# Side-chain edits in a minibinder against a Thoeris anti-defense 2-like protein

The target was the Thoeris anti-defense 2-like domain-containing protein from Bacilli.

Target sequence: MNIAEAARISKKTQKGITRKSWTPKGPTILPTNTKSGCIVELYRLHDSLTPRWQPSADDLLADDWEPVGYLDKRD

Starting binder sequence: MTDDEVIRIAARRFRRFGGDPREMRRLVRSQLSRGYPPDDIRFIITVAIDRARRKGLSARSARRELRRAFGQ

Folding the sequences together gives this model.
């Protein structure tokens, strides 16, 4: 799905979003309506929550966005 | 959700994690006073506590990550 569709699901479910091409090692994005904007959740060496994600043009145009399931079992 | 609901949920989650619920209430009230939506405050706190649990972080480290996530 595109980023806007994924973000709408994120706002309803309170789950992050990621790109399929980033899994399983890549970041998760948390869309928010705070001054943090979109927050990056990193898992590896920079294991942190970083505000104000800076998307690339490719990220904005991508069609492989998907919600992350923190508590659900469906795919 | 209401301001009071997010304060209660966040404090309870932080206490279950092993943190001081008074500190969490103070943090949440601070974010509410900045005009942040309660649903987004809950979102950030829930993800940060779930992360801290997975990583085995202390309550102090989890609180530090939360402050960074809120862009303090």
């Amino acid at each position: 799905m595109n980023i806007a569709e994924a973000a709408r699901i994120s706002k309803k479910t309170q789950k992050g979003i990621t790109r399929k091409s980033w899994t399983p090692k890549g970041p998760t994005i948390l869309p928010t309506n705070t001054k943090s904007g979109c927050i990056v959740e990193l898992y590896r060496l920079h294991d942190s929550l970083t505000p104000r994600w800076q998307p690339s043009a490719d990220d904005l145009l991508a069609d492989d966005w998907e919600p992350v399931g923190y508590l659900d079992k469906r795919d | 959700m209401t301001d009071d609901e997010v304060i209660r949920i966040a404090a309870r989650r932080f206490r279950r994690f092993g943190g001081d619920p008074r500190e969490m209430r103070r943090l949440v009230r601070s974010q509410l006073s900045r005009g942040y939506p309660p649903d987004d405050i809950r979102f950030i706190i829930t993800v940060a506590i779930d992360r801290a649990r997975r990583k085995g972080l202390s309550a102090r480290s989890a609180r530090r990550e939360l402050r960074r996530a809120f862009g303090q």

All structures and changes in binding described here were computed, and none was measured.

## Y36D

Under Y36D, predicted affinity for the target rose sharply. The tyrosine, in the binder loop before helix 3, had rested against target T34 and K35. Aspartate kept the contact with target T34 and formed a hydrogen bond to the backbone of K35, while binder R34 and P37 gained contacts with the same target loop. A short acidic side chain may have let the two loops fit more closely, in a setting made favorable by the nearby lysine. This mutant became the current lead.

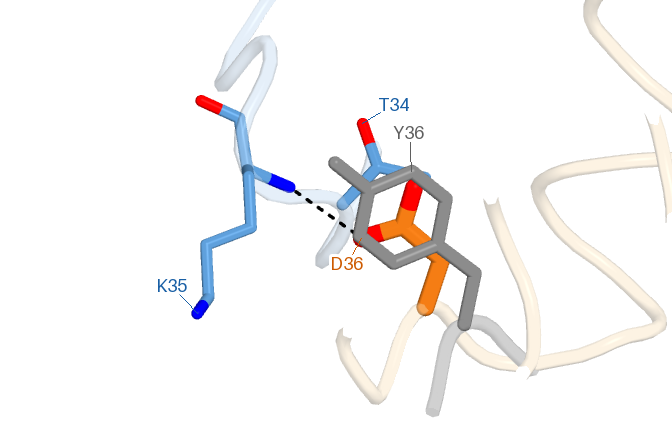
Y36D beside target T34 and K35, with the old side chain in gray, the new one in orange and target residues in blue. These views use one predicted model apiece and draw its polar contacts as dashes; a bond that most other predictions lack is treated as absent in the text.

## R51I, R54H and R68L

Incorporating R51I, R54H and R68L was predicted to leave affinity about the same. In binder helix 3, R51 and R54 both gave up salt bridges to target E41. Isoleucine instead lay against target E41, Y43, S48, L49 and L71, and histidine also met L71. In helix 4, binder position 68 shifted from target S48 to D47. New nonpolar contact may have compensated for the lost charge pairs. The edits were not retained.

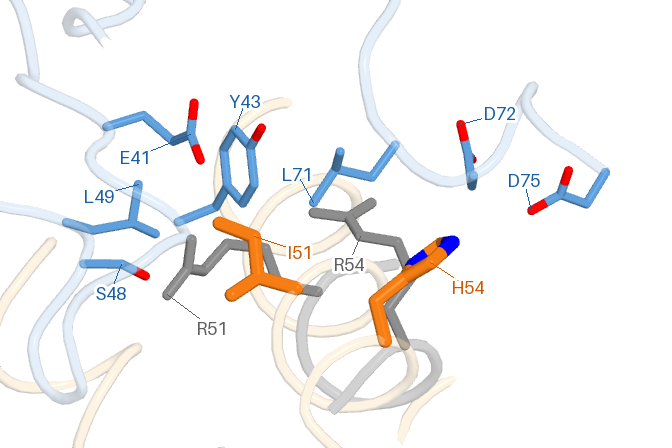
R51I and R54H with target residues including E41, Y43, L49 and L71.

## F43W, K55Y and G71N

Our model estimated that F43W, K55Y and G71N together strengthened binding. In helix 3, tryptophan preserved the phenylalanine's contacts with target Q14, K15, L30 and P31, and added T32 and a hydrogen bond to the Q14 backbone. Further along that helix, K55Y exchanged a salt bridge with target D47 for contact with R44. Near the binder's C terminus, N71 settled against target P51, which glycine had only grazed. No one edit could be credited from this comparison, and all three entered the current lead.

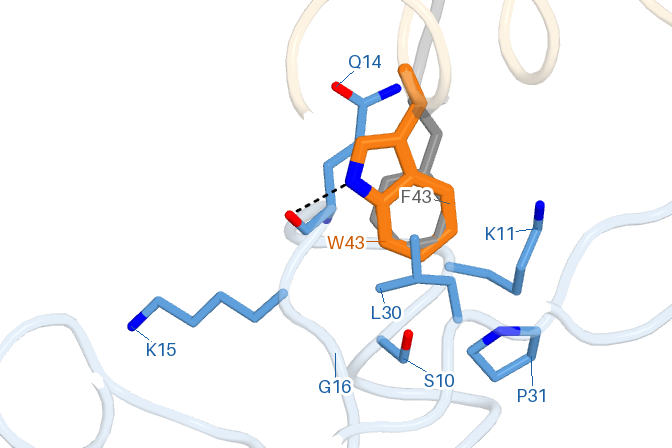
F43W with target residues including Q14, K15, L30 and P31.

## N71D

Under N71D, computed affinity held steady. Aspartate stayed against target P51 and added a salt bridge to R52, while binder A69 gained a backbone hydrogen bond with target L49. A charge pair so near the chain's end may be too exposed to water to contribute much. The current lead kept N71.

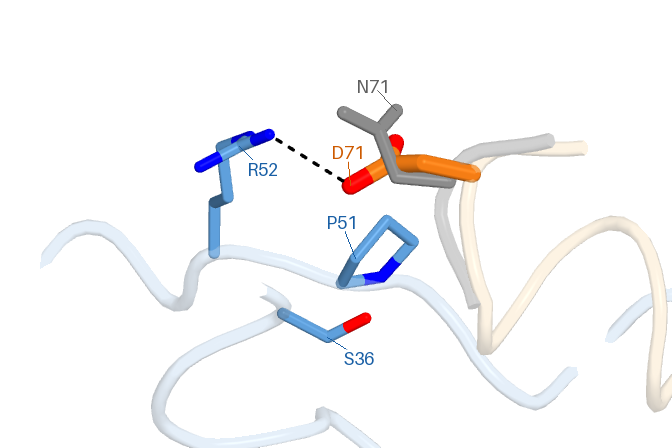
N71D with target S36, P51 and R52.

## A69I

Incorporating A69I made little difference to expected affinity. Like alanine, isoleucine at this helix 4 position touched target L49 and bonded through its backbone to target S36. The larger side chain thus found no new partner, and nearby, binder N71 lost its contact with target P51. The site appeared to tolerate bulk without rewarding it, and alanine stayed.

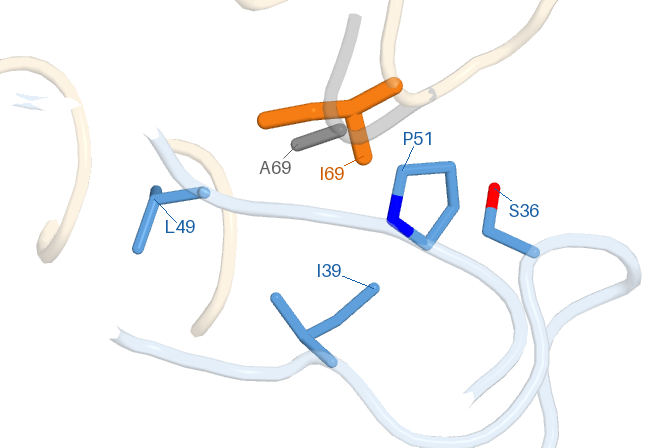
A69I with target S36, I39, L49 and P51.

## D36Y, W43F and N71G

Our model estimated that the reversions D36Y, W43F and N71G together left binding essentially unchanged. Binder Y36 lost the hydrogen bond to target K35 but bonded to S36. Binder F43 gave up the bond to target Q14 and contact with P31 and T32, and binder G71 scarcely reached the target. Meanwhile, I9 and R13 in binder helix 1 engaged D75 and D72 in the target's C-terminal tail. Given the earlier advantage of aspartate at position 36, gains and losses may have cancelled. The current lead was unchanged.

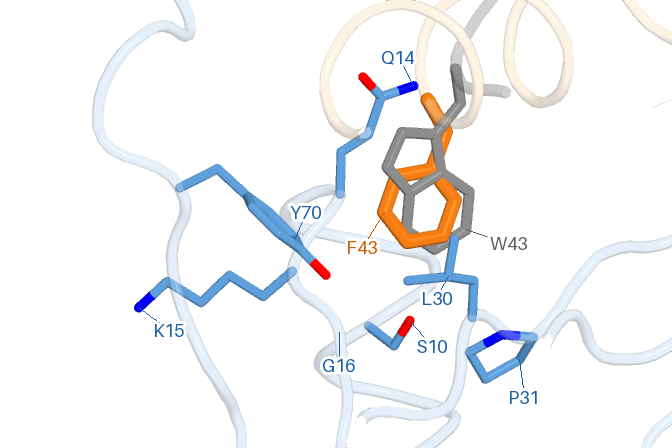
W43F with target residues including Q14, K15, L30 and Y70.

## R68S

Under R68S, modelled affinity stayed level. The arginine in helix 4 had bonded to the backbone of target D47, and serine bonded to that of L49 instead. One polar contact apparently substituted for another, suggesting that this position needed neither length nor positive charge. The edit was not carried forward.

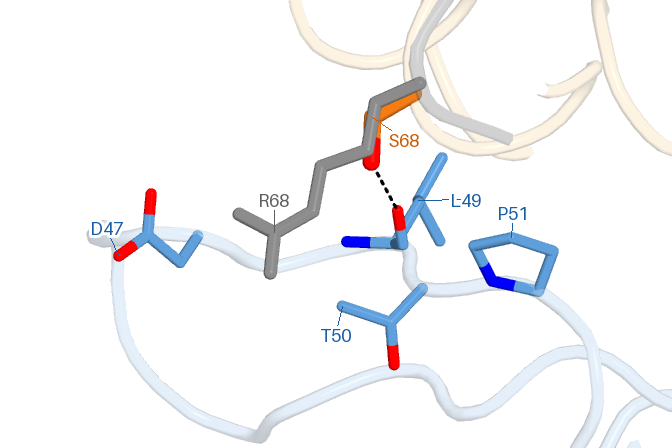
R68S with target D47, L49, T50 and P51.

## D36Y, Y55H and N71G

Incorporating D36Y, Y55H and N71G was predicted to reduce affinity greatly. Binder Y36 again lost the hydrogen bond to target K35, this time without bonding to S36. Position 55 moved from target R44 to L45, and glycine largely withdrew from target P51. Like charges also drew together, binder E65 near target D47 and binder R68 near target R44. The loss of binder D36 was a plausible contributor, since that exchange had mattered on its own, although the other edits may have shared the cost. The mutant was set aside.

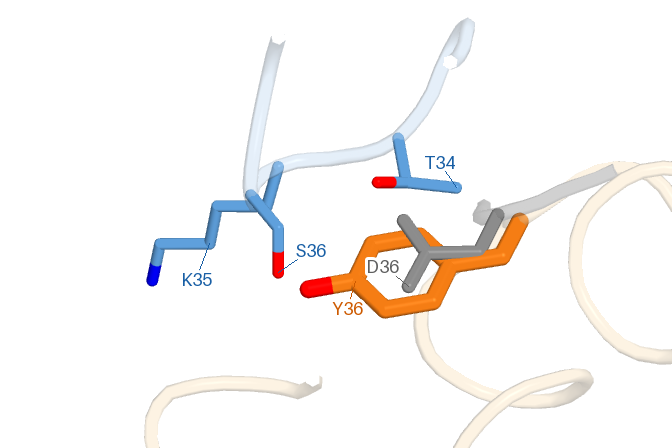
D36Y with target T34, K35 and S36.

## D40T, W43Q and R54N

Our model estimated that D40T, W43Q and R54N, all in helix 3, severely weakened binding. In the current lead, binder D40 formed a salt bridge with target K11 and a hydrogen bond to the N33 backbone. Binder W43 covered the patch around target L30, and binder R54 paired with target D75. The mutant could not be placed reliably on the target, so its contacts were unknown. Removing two charge pairs and an aromatic ring at once probably stripped away too much support. None of the edits was kept.

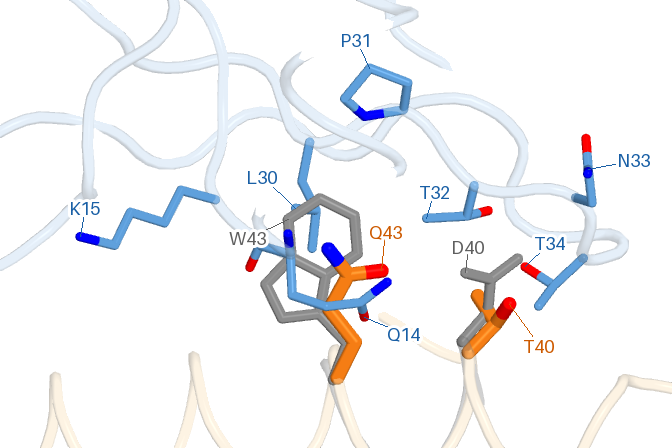
W43Q and D40T with target residues including Q14, L30, T32 and N33.

## W43F

Under W43F alone, predicted affinity went up. Phenylalanine lost the hydrogen bond to target Q14 and the contacts with P31 and T32, but remained against Q14, K15 and L30 and reached Y70. Binder I9 and R13 again engaged the target's tail, with R13 forming a salt bridge and a hydrogen bond to target D72. The smaller ring may have left room for the tail to approach.

This result suggested that the earlier gain with F43W had come from K55Y, G71N or both, and that phenylalanine had offset a cost in the triple reversion. F43 returned to the current lead, alongside D36, Y55 and N71.

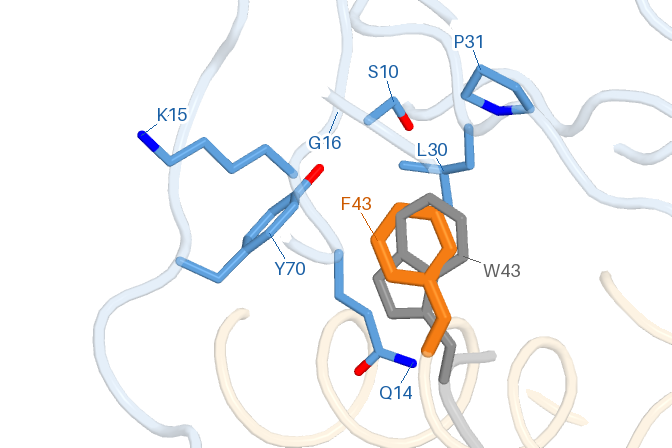
W43F among target residues including Q14, K15, L30, P31 and Y70.

## A48L

Incorporating A48L caused a large drop in computed affinity. Alanine in helix 3 had only brushed target L49, whereas leucine pressed against it. However, binder I9 lost target D75, and binder R13 lost its bonds to target D72. The local contact did not explain the drop, although added bulk may have shifted the helices or their seating on the target. The current lead retained alanine.

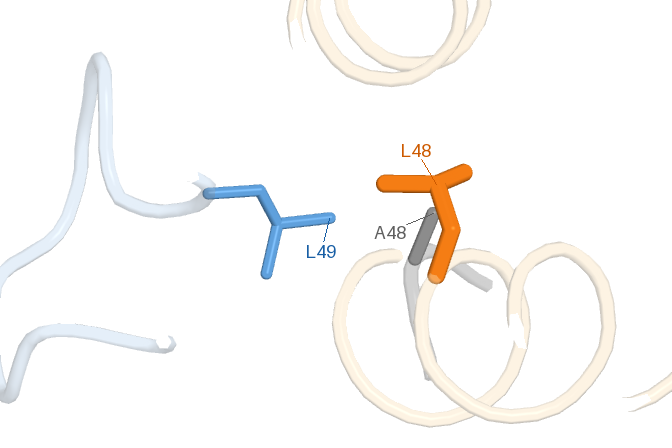
A48L beside target L49.

## D40Q, R51S and R53N

Our model estimated that D40Q, R51S and R53N greatly diminished binding. Each edit removed a salt bridge from helix 3. Glutamine kept the hydrogen bond to target N33 but lost the pairing with K11. Serine made only a hydrogen bond to target E41, where arginine had also engaged R44, L45, S48 and L49. Asparagine found no stable partner in place of target D72, which binder R13 released as well. The combined loss of complementary charge was a likely cause, and the edits were discarded.

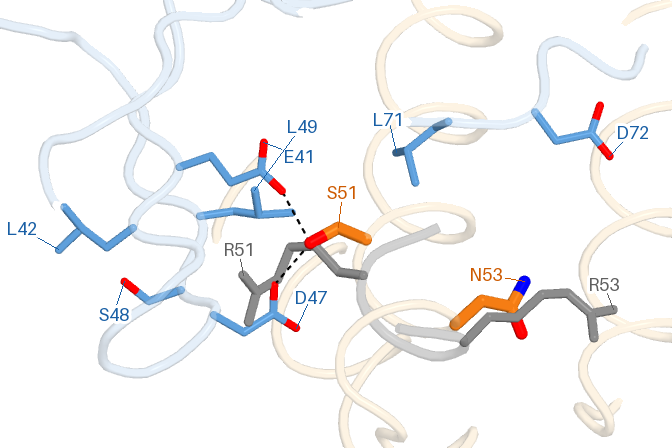
R51S and R53N with target residues including E41, S48, L49 and D72.

## E65D

Under E65D, expected affinity was about the same. The shorter acid in helix 4 kept hydrogen bonds to target D47 and S48 and still touched L49, although it no longer bonded to the L49 backbone. Like glutamate, it sat near the negative charge of target D47. Either carboxylate seemed adequate for this target loop, and the current lead kept E65.

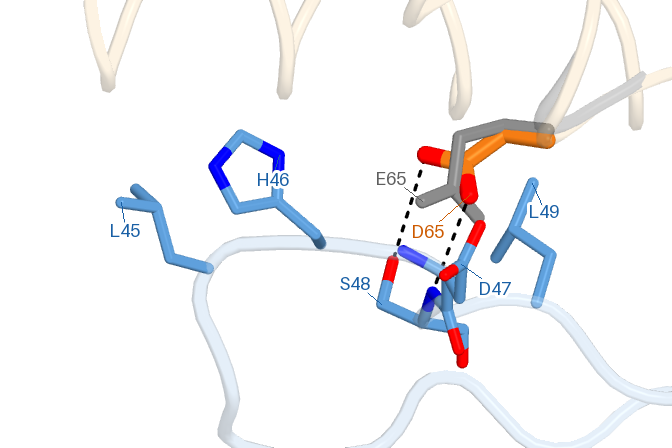
E65D with target residues L45 through L49.

## R16H, R51N and S61H

Incorporating R16H, R51N and S61H was predicted to lower affinity. In helix 1, H16 lost the arginine's hydrogen bond to target D75, and in helix 4, H61 made no lasting contact where serine had hardly made any. Binder N51 formed hydrogen bonds to target E41 and D47, but lacked the salt bridge to E41 and the contact with L49. Binder I9 and R13 also lost contacts with the target's tail. Changes at either position 16 or 51 could have accounted for the decline. The current lead stood.

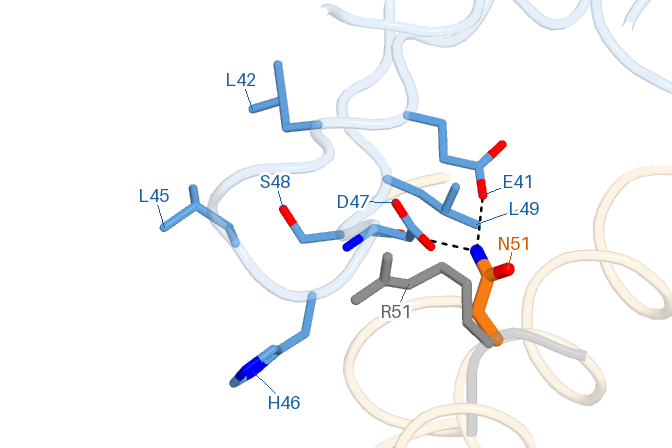
R51N with target residues including E41, D47, S48 and L49.

## E65F

Our model estimated that E65F weakened binding. Phenylalanine still touched target L49, but its ring could not replace the glutamate's hydrogen bonds to target D47, S48 and L49. Contacts from binder I9 and R13 to the tail were lost too. Together with the tolerance of aspartate, this suggested that hydrogen bonding here outweighed any repulsion from target D47. The edit was dropped.

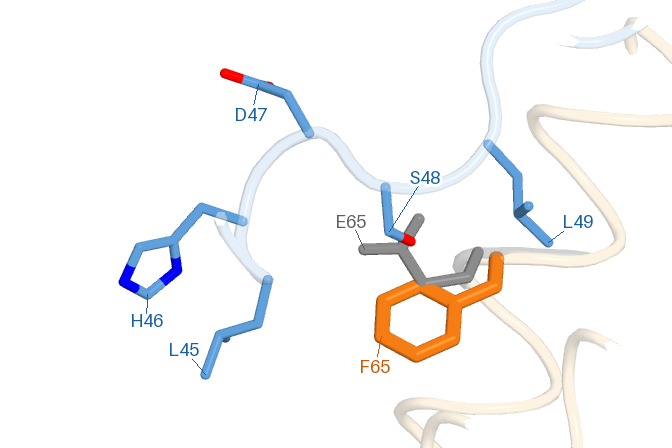
E65F with target L45, H46, D47, S48 and L49.

## R16L, D36N and R42Y

Under R16L, D36N and R42Y, modelled affinity went down. Asparagine reproduced the aspartate's contacts with target T34 and K35, but leucine lost the hydrogen bond to target D75. In helix 3, R42 had bonded to target Q14 and K73 and paired with D75, whereas tyrosine only skimmed Q14. Binder I9 and R13 again lost contacts with the tail. Removing two arginines from beside this acidic chain end seemed the likeliest explanation, although a cost from neutralizing binder D36 could not be excluded. These edits were not adopted.

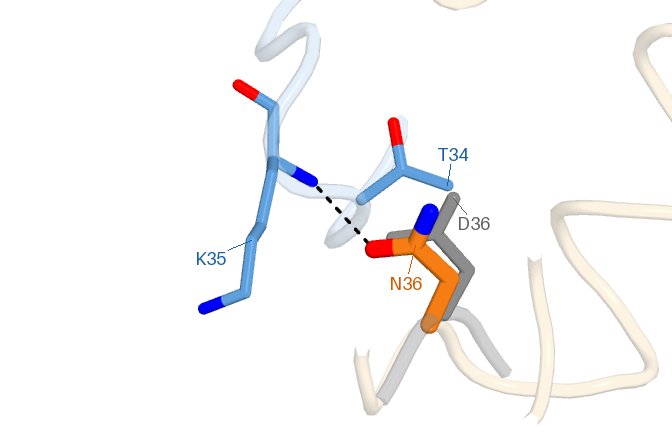
D36N beside target T34 and K35.

## The final design: Y36D, K55Y and G71N

The best design overall carried Y36D, K55Y and G71N, with the original phenylalanine at position 43. It was predicted to bind far better than the starting design, and its interface was modelled with confidence.

Final binder sequence: MTDDEVIRIAARRFRRFGGDPREMRRLVRSQLSRGDPPDDIRFIITVAIDRARRYGLSARSARRELRRAFNQ

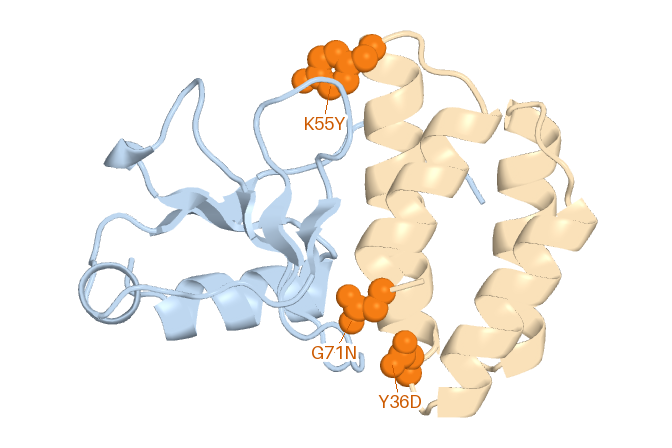
The whole final complex, with the target in pale blue, the binder in pale orange and side chains that differ from the start as orange spheres.

## What the predictions favored

The clearest preference was for aspartate over tyrosine at binder position 36, facing target T34 and K35. Helix 3 carried most of the interface. At position 43, the predictions favored phenylalanine over tryptophan against target L30 and Y70, with binder I44 and V47, which were never varied, extending the nonpolar surface. Position 48 fared far better as alanine than as leucine. Binder Y55 and N71 were favored jointly, but their separate contributions remained unresolved.

Around this core, the favored design matched charges: binder D40 with target K11, binder R51 and R54 with target E41, and binder R13, R42 and R53 with D72 or D75 in the target's tail. Support for these pairings came from modelled contacts and combined edits. Position 51 accepted isoleucine in one combination, whereas both mutants with a short polar residue there ranked lower. In helix 4, position 65 suited either acid, able to hydrogen-bond to target D47 and S48, while positions 68 and 69 tolerated the substitutions tried.

The predictions argued against leucine-sized bulk at binder position 48, a nonpolar ring at 65, and the removal of several salt bridges together. They also favored preserving the hold of helix 1 on the target's tail, since every lower-ranked mutant of the final design lost the pairing between binder R13 and target D72.